The target was a lipoprotein from Marinomonas, possibly a single domain of it.

Target sequence: MILIKKSLNLSLLALLCLTLTACNSFRISESKINDDLTKQIEAAQDTRFELATEGQALALNLAIKHADIDFLERDGGVIAIALMCDLTGQVSAFGQNFSLTTQVNPEFEAGIRIQDQDLFLVAPRLTQVAIKGSSFDEKIIRTALGSLQDRVEQVLRQYFDQHPIYTLNHSPFEKLAASLVSDIEIKDDSLELSMF

Starting nanobody, numbered sequentially along the chain: QVQLQESGGGLVQAGGSLRLSCAASGSISSFFALDWDRQAPGKQRELVATITNDGSTLYADSVKGRFTISRDNAKNTVYLQMNSLKPEDTAVYYCNAEKILPGWSVEQYWGQGTQVTVSS

The predicted pose of the binder on its target:
Amino acid sequence: MILIKKSLNLSLLALLCLTLTACNSFRISESKINDDLTKQIEAAQDTRFELATEGQALALNLAIKHADIDFLERDGGVIAIALMCDLTGQVSAFGQNFSLTTQVNPEFEAGIRIQDQDLFLVAPRLTQVAIKGSSFDEKIIRTALGSLQDRVEQVLRQYFDQHPIYTLNHSPFEKLAASLVSDIEIKDDSLELSMF
Amino acid sequence: QVQLQESGGGLVQAGGSLRLSCAASGSISSFFALDWDRQAPGKQRELVATITNDGSTLYADSVKGRFTISRDNAKNTVYLQMNSLKPEDTAVYYCNAEKILPGWSVEQYWGQGTQVTVSS
Repeated sequence: MILIKKSLNLSLLALLCLTLTACNSFRISESKINDDLTKQIEAAQDTRFELATEGQALALNLAIKHADIDFLERDGGVIAIALMCDLTGQVSAFGQNFSLTTQVNPEFEAGIRIQDQDLFLVAPRLTQVAIKGSSFDEKIIRTALGSLQDRVEQVLRQYFDQHPIYTLNHSPFEKLAASLVSDIEIKDDSLELSMF
Repeated sequence: QVQLQESGGGLVQAGGSLRLSCAASGSISSFFALDWDRQAPGKQRELVATITNDGSTLYADSVKGRFTISRDNAKNTVYLQMNSLKPEDTAVYYCNAEKILPGWSVEQYWGQGTQVTVSS
């Protein structure tokens, strides 16, 4: 009777330890994060950014229309973000004024952090830009924006510093887990969040 | 590394013509844009004419209608035909080739320049 009770209690403790170990991490799929990000951008009607150099009478506006996140396991995990933006306004180049209405698709890479229930991008760095238009439009845009690369990175950093890509509030489990998350790993198609 | 060499500069009377040539040591068909710039003494370098890889051209207002940029991909050469020259056109003229790099960057290759002097 005593040996059976000790053995059962030890087996229950071992099972509890195994279940706690098996439950100390969970994954959020890339597609679920992209669904949240799409909703956020569609709801945010004020995602326009003014891009101008000091002393310029003319200004460009960059408006985020769509964002897509891709998780890459390289280099210990990187988040690649592709944006679709509308670039509108006027720019001075080559001693002349040009009116622009062009789609610009920047791509950048970032890390990730958690604060409370919110997942944020960290240290976004621009990796490339695609410009939809004629070669002439591309030359004008790259000439104007070539001196503004740091400004573009700054406004995108400010946007993503204030707008999480995901909030851990889609279930009672997510809400509970948010206060316990201690580590985030980037997997090929998901984030793995470890608790404790 | 592509090298650019300008030729065809010199002294000319006002109202005259010159044709500048820019010979490349490699293929010019791979460049995004090919430019002629000029710099007069005590002034900043300015764009004179550009031709993009799709054949579009742009000219500074001060030379529009007088200057023509063209290219010959088979000869790896860019031309600037300069007509109705004015004393204000006196400058060192530079050939420049532009290649798009990842991100925002544009890599530029510059020639040594050729002097154009327009006397009154």

All structures and binding outcomes here were predicted, and none was measured.

The first design made Phe32Tyr + Leu58Tyr in the starting nanobody, the initial baseline. Phe32 in CDR1 lay against the target's helical Ser135, Glu138 and Lys139, and Leu58 in CDR2 against target Phe94, Phe98 and Phe136. The pair was predicted to destabilize the complex. No reliable pose emerged, but tyrosine may have been too bulky or polar for that aromatic patch.

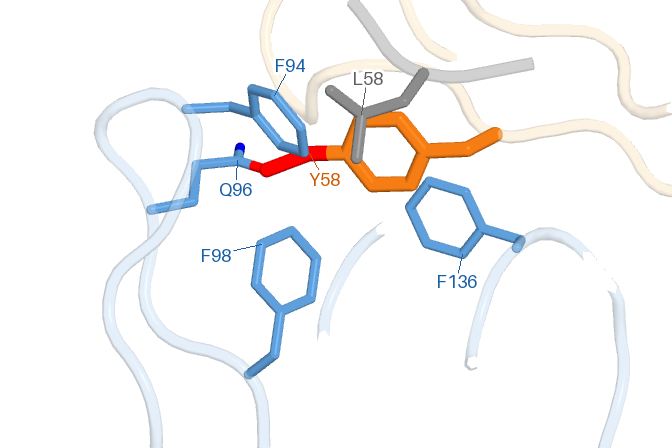
Leu58Tyr near target Phe94, Gln96, Phe98 and Phe136, with the old side chain gray, the new one orange and target residues blue. These views use one predicted model apiece and draw its polar contacts as dashes; the text counts only contacts that most of the models share.

Next came Asp35Glu + Gly103Phe + Trp104Asn. Asp35 formed a salt bridge with target Lys139. In CDR3, the Gly103 backbone hydrogen-bonded to target Thr127 and Arg142, while Trp104 covered target Leu126, Val129, Leu145, Gln149 and Val152. The prediction was a less stable complex. The new contacts were uncertain, though a small, polar asparagine would probably cover that largely hydrophobic surface poorly.

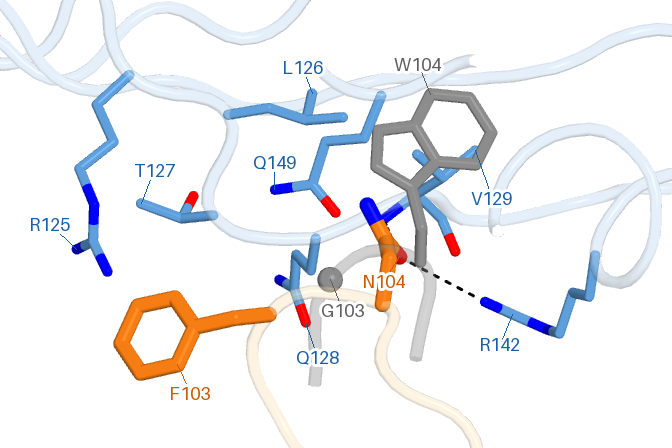
Trp104Asn and Gly103Phe beside target Arg125 through Val129, Arg142 and Gln149.

Asn53Ser + Leu101Lys changed a CDR2 asparagine that hydrogen-bonded to target Ser135 and a CDR3 leucine with no consistent contact. These edits were predicted to destabilize the complex, and the binder could not be placed reliably. Serine may have been too short to keep the bond.

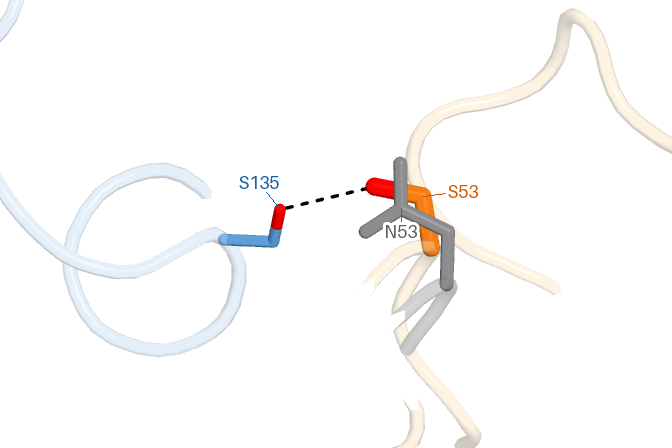
Asn53Ser next to target Ser135.

In Phe32Ile + Thr52Gln, both original residues touched target Ser135, with Phe32 also reaching Glu138 and Lys139. Predicted stability fell. Without a dependable pose, one can only suggest that a branched isoleucine or longer glutamine fitted the helix less well.

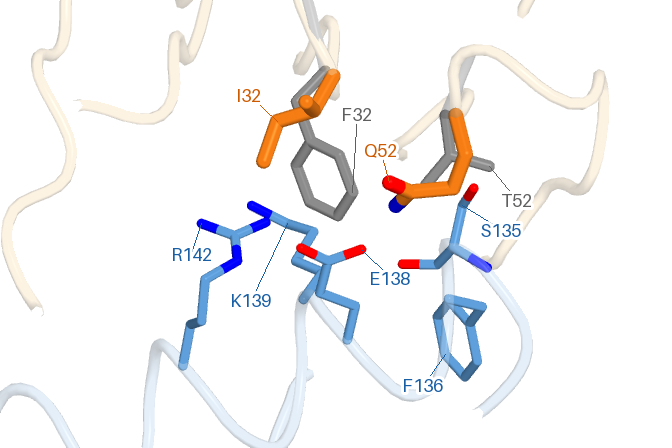
Thr52Gln and Phe32Ile by target Ser135, Phe136, Glu138, Lys139 and Arg142.

Phe32Tyr + Ala33Pro + Gly103Phe altered the ring on that helix, an alanine grazing target Lys139, and the glycine bonded to the target's Thr127 backbone. The combination was predicted to destabilize the complex severely. Its geometry was unresolved, but adding proline and removing glycine both restrict the backbone, which could have distorted either loop.

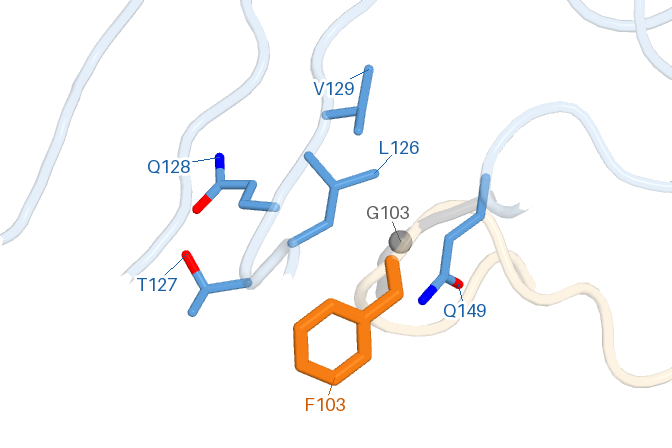
Gly103Phe alongside target Leu126 through Val129 and Gln149.

Thr50Ala + Asp54Leu + Val106Ser followed. Thr50 rested on target Lys139, Asp54 hydrogen-bonded to the backbone of target Ser135, and Val106 leaned on target Arg142. A large destabilization was predicted, with no trustworthy pose. Trimming packing side chains while removing a polar contact plausibly loosened the hold along the helix.

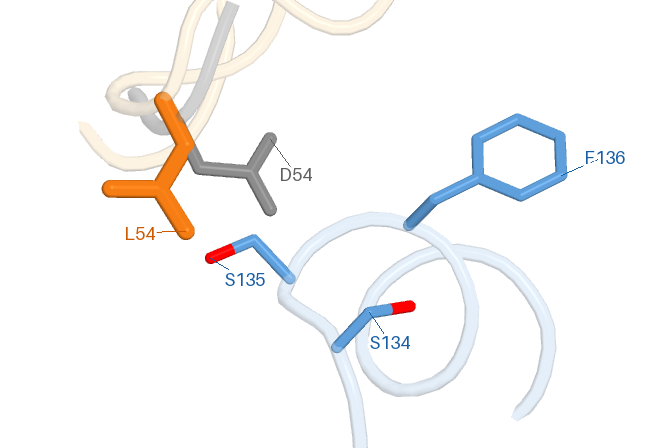
Asp54Leu near target Ser134, Ser135 and Phe136, with the variant laid onto the baseline's pose.

Ala33Phe + Asp54Gly enlarged the alanine at the edge of target Lys139 and removed the aspartate side chain at target Ser135. The modelled complex was destabilized and its arrangement unclear. Crowding in CDR1 or a lost hydrogen bond in CDR2 could have been responsible.

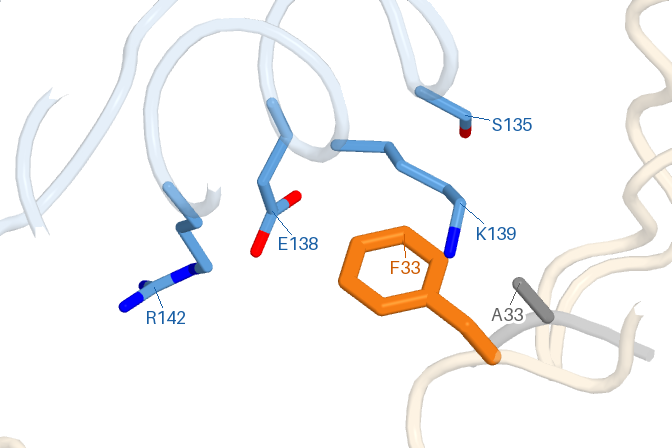
Ala33Phe with target Ser135, Glu138, Lys139 and Arg142.

Phe32Leu + Glu98Arg involved partners of target Lys139: Phe32 packed against it, and Glu98 in CDR3 formed a salt bridge with it. This design was predicted to destabilize the complex. New contacts could not be assigned, but putting a positive charge near the lysine was a likely cost.

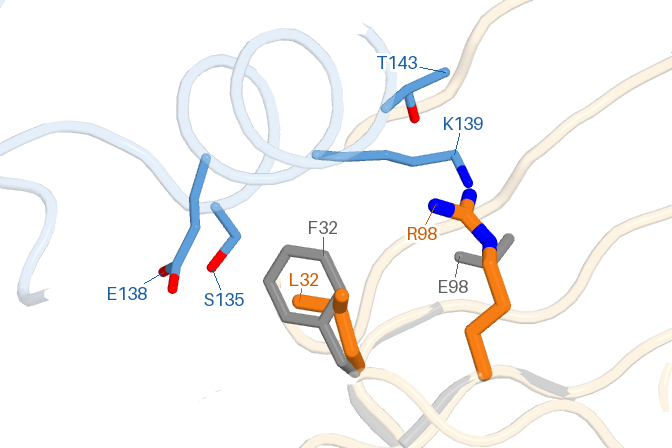
Phe32Leu and Glu98Arg near target Ser135, Glu138, Lys139 and Thr143, with the variant laid onto the baseline's pose.

Phe32Trp + Asp35Ser replaced the same ring and the other acid paired with target Lys139. The complex came out less stable in the prediction, without a settled pose. Serine cannot supply a salt bridge, and tryptophan may also have been too large.

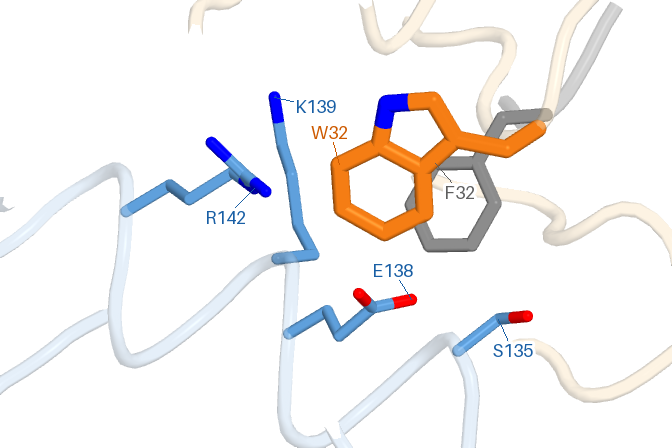
Phe32Trp beside target Ser135, Glu138, Lys139 and Arg142.

With Phe32Ser + Asp54Ser, serines replaced the ring and the acid that contacted target Ser135. Together they were predicted to destabilize the complex strongly. No clear binding mode remained, perhaps because the small side chains left too little contact with the helix.

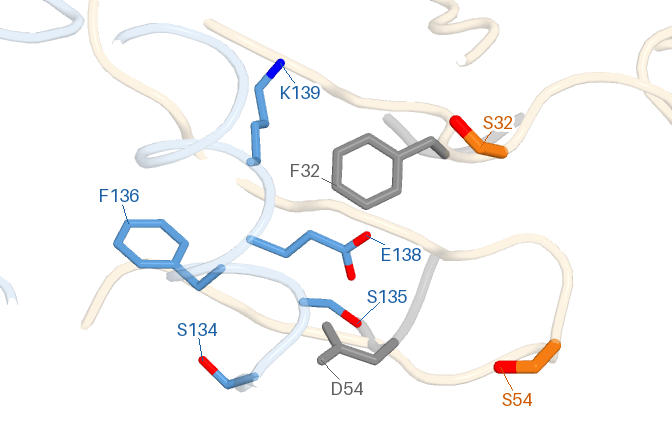
Phe32Ser and Asp54Ser near target Ser134 through Phe136, Glu138 and Lys139.

Phe32Asn + Asp54Gly + Tyr59Lys changed those helix contacts along with Tyr59, whose backbone hydrogen-bonded to target Gln96. The predicted effect was destabilizing, and the pose was uncertain. Lysine could in principle keep a backbone bond, so the losses at binder positions 32 and 54 seemed the likelier cause.

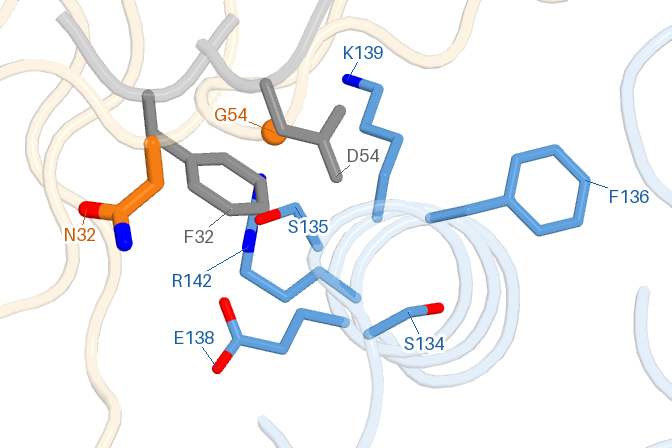
Phe32Asn and Asp54Gly by target Ser134 through Phe136, Glu138, Lys139 and Arg142.

Pro102Arg + Trp104Phe edited CDR3, where Pro102 only brushed target Thr127 and Trp104 lay between strand residues Leu126 and Val129 and helical Leu145, Gln149 and Val152 of the target. The pair was predicted to stabilize the complex greatly and became the baseline.

Arg102 formed a salt bridge with target Glu153, packed against Arg125 and Leu126, and hydrogen-bonded to the Leu126 backbone. Phe104 kept target Leu126, Val129 and Leu145 and added Ile141. The backbones of both new residues bonded to target Gln149, and binder Ser105 gained hydrogen bonds to Gln149 and the Gly146 backbone. Elsewhere, binder Phe32 traded target Ser135 for Arg142, while binder Asn53 lost its bond to Ser135 and Asp54 its bond to that residue's backbone. The richer CDR3 network probably outweighed those losses and the like charge of target Arg125, although neither edit was tested alone.

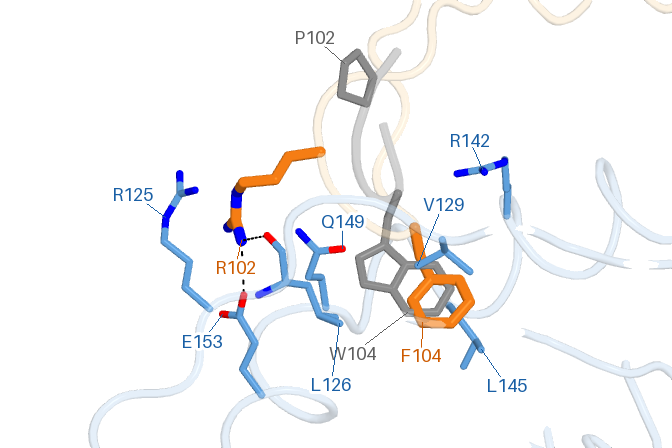
Trp104Phe and Pro102Arg among target Arg125, Leu126, Val129, Arg142, Leu145, Gln149 and Glu153.

On that baseline, Thr52Ile + Ser56Asp + Leu58Arg edited CDR2. Thr52 touched target Ser135, Ser56 scarcely reached it, and Leu58 lay on target Phe94 and Phe136. A more stable complex was predicted, and all three edits were carried forward.

Ile52 spread across target Ser135, Phe136 and Lys139, Asp56 hydrogen-bonded to Ser135, and Arg58 kept the aromatic contacts. Framework Asp61 gained a bond to target Gln96, while binder Ser105 lost its bond to Gly146. Broader nonpolar packing and a new polar partner for the target serine may have explained the gain, and arginine can also sit favorably against aromatic rings.

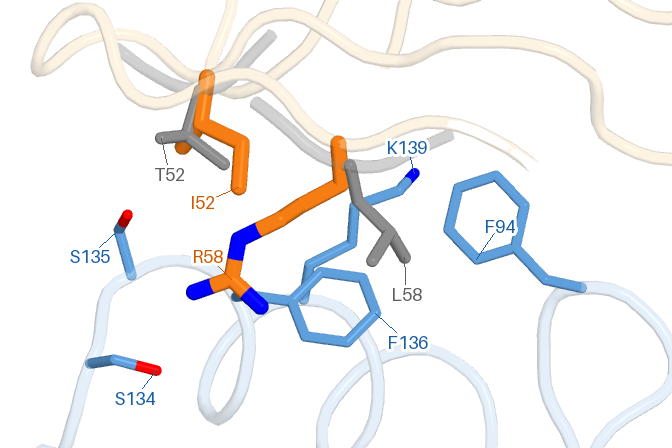
Leu58Arg and Thr52Ile with target Phe94, Ser134 through Phe136 and Lys139.

Asp54Glu + Gly103Arg lengthened the acid bonded to target Ser135 and added a side chain where the binder's backbone met target Thr127 and Arg142. Against the updated baseline, this was predicted to destabilize the complex sharply.

The binder shifted, and Glu54 had no lasting contact. Arg103 bonded to target Gln128 and kept Arg142, but lost the backbone pairing with Thr127. Despite new packing on target Ser135 and Phe136, binder Arg58 left Phe94 and binder Asp61 left Gln96. The arginine may have prevented a close approach to the strand, though the longer acid could also have contributed.

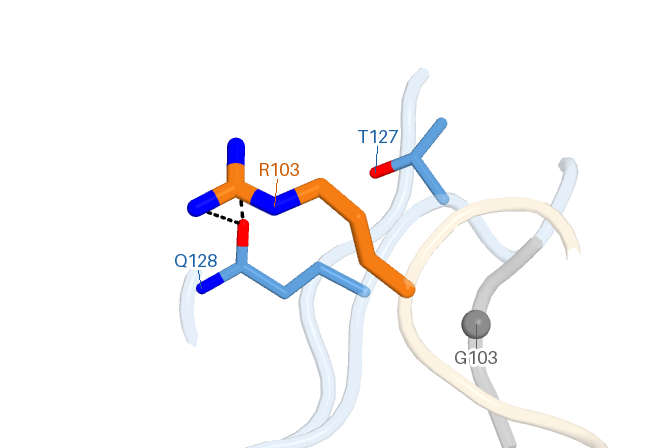
Gly103Arg beside target Thr127 and Gln128, with the old binder laid onto the new pose.

Asp56Ser + Arg58Ala + Gly103Ile changed the residues contacting target Ser135, the Phe94 and Phe136 rings, and the Thr127 backbone, respectively. Predicted stability dropped steeply, so the baseline stood.

Ser56 hardly reached Ser135, and Ala58 kept only Phe136. Ile103 packed along target Leu126 through Val129 but lost the Thr127 backbone bond, while binder Arg102 lost its packing on Arg125 and Leu126 and its bond to Leu126. The added packing apparently could not offset a disturbed strand pairing and reduced CDR2 contact.

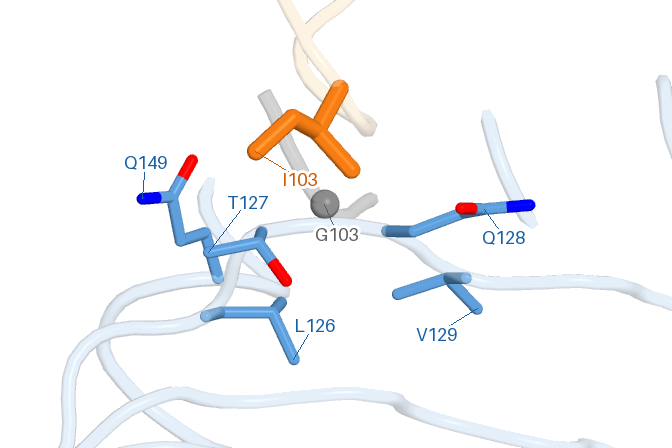
Gly103Ile alongside target Leu126 through Val129 and Gln149.

The best design overall carried Thr52Ile + Ser56Asp + Leu58Arg + Pro102Arg + Trp104Phe. It was predicted to form a far more stable complex than the starting nanobody, with a confidently modelled interface.

Final sequence: QVQLQESGGGLVQAGGSLRLSCAASGSISSFFALDWDRQAPGKQRELVATIINDGDTRYADSVKGRFTISRDNAKNTVYLQMNSLKPEDTAVYYCNAEKILRGFSVEQYWGQGTQVTVSS

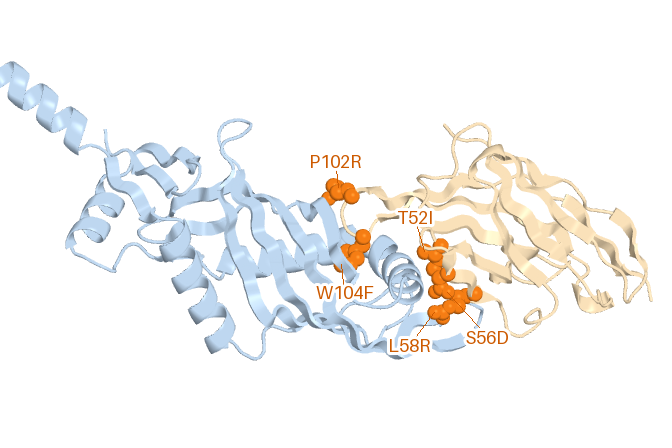
The whole final complex, with the target pale blue, the binder pale orange and side chains that differ from the start as orange spheres.

For this target, the predictions favored a CDR3 that spanned strand and helix: arginine at 102 to reach target Glu153, glycine at 103 for backbone pairing with target Thr127, phenylalanine at 104 for the hydrophobic patch, and serine at 105 for target Gln149. Binder Ile100 and Val106 supplied nonpolar packing on target Arg142. In CDR2, the favored combination was a hydrophobic side chain at 52, aspartates at 54 and 56 for target Ser135, and a long side chain at 58 over target Phe94 and Phe136.

The predictions also favored keeping binder Phe32 and the acids Asp35 and Glu98 around target Lys139. They argued against bulk at binder position 103, a small polar residue at 104, removing or reversing those acidic charges, and replacing Phe32 or Asp54. Since every design combined edits, each single-position preference remains an inference.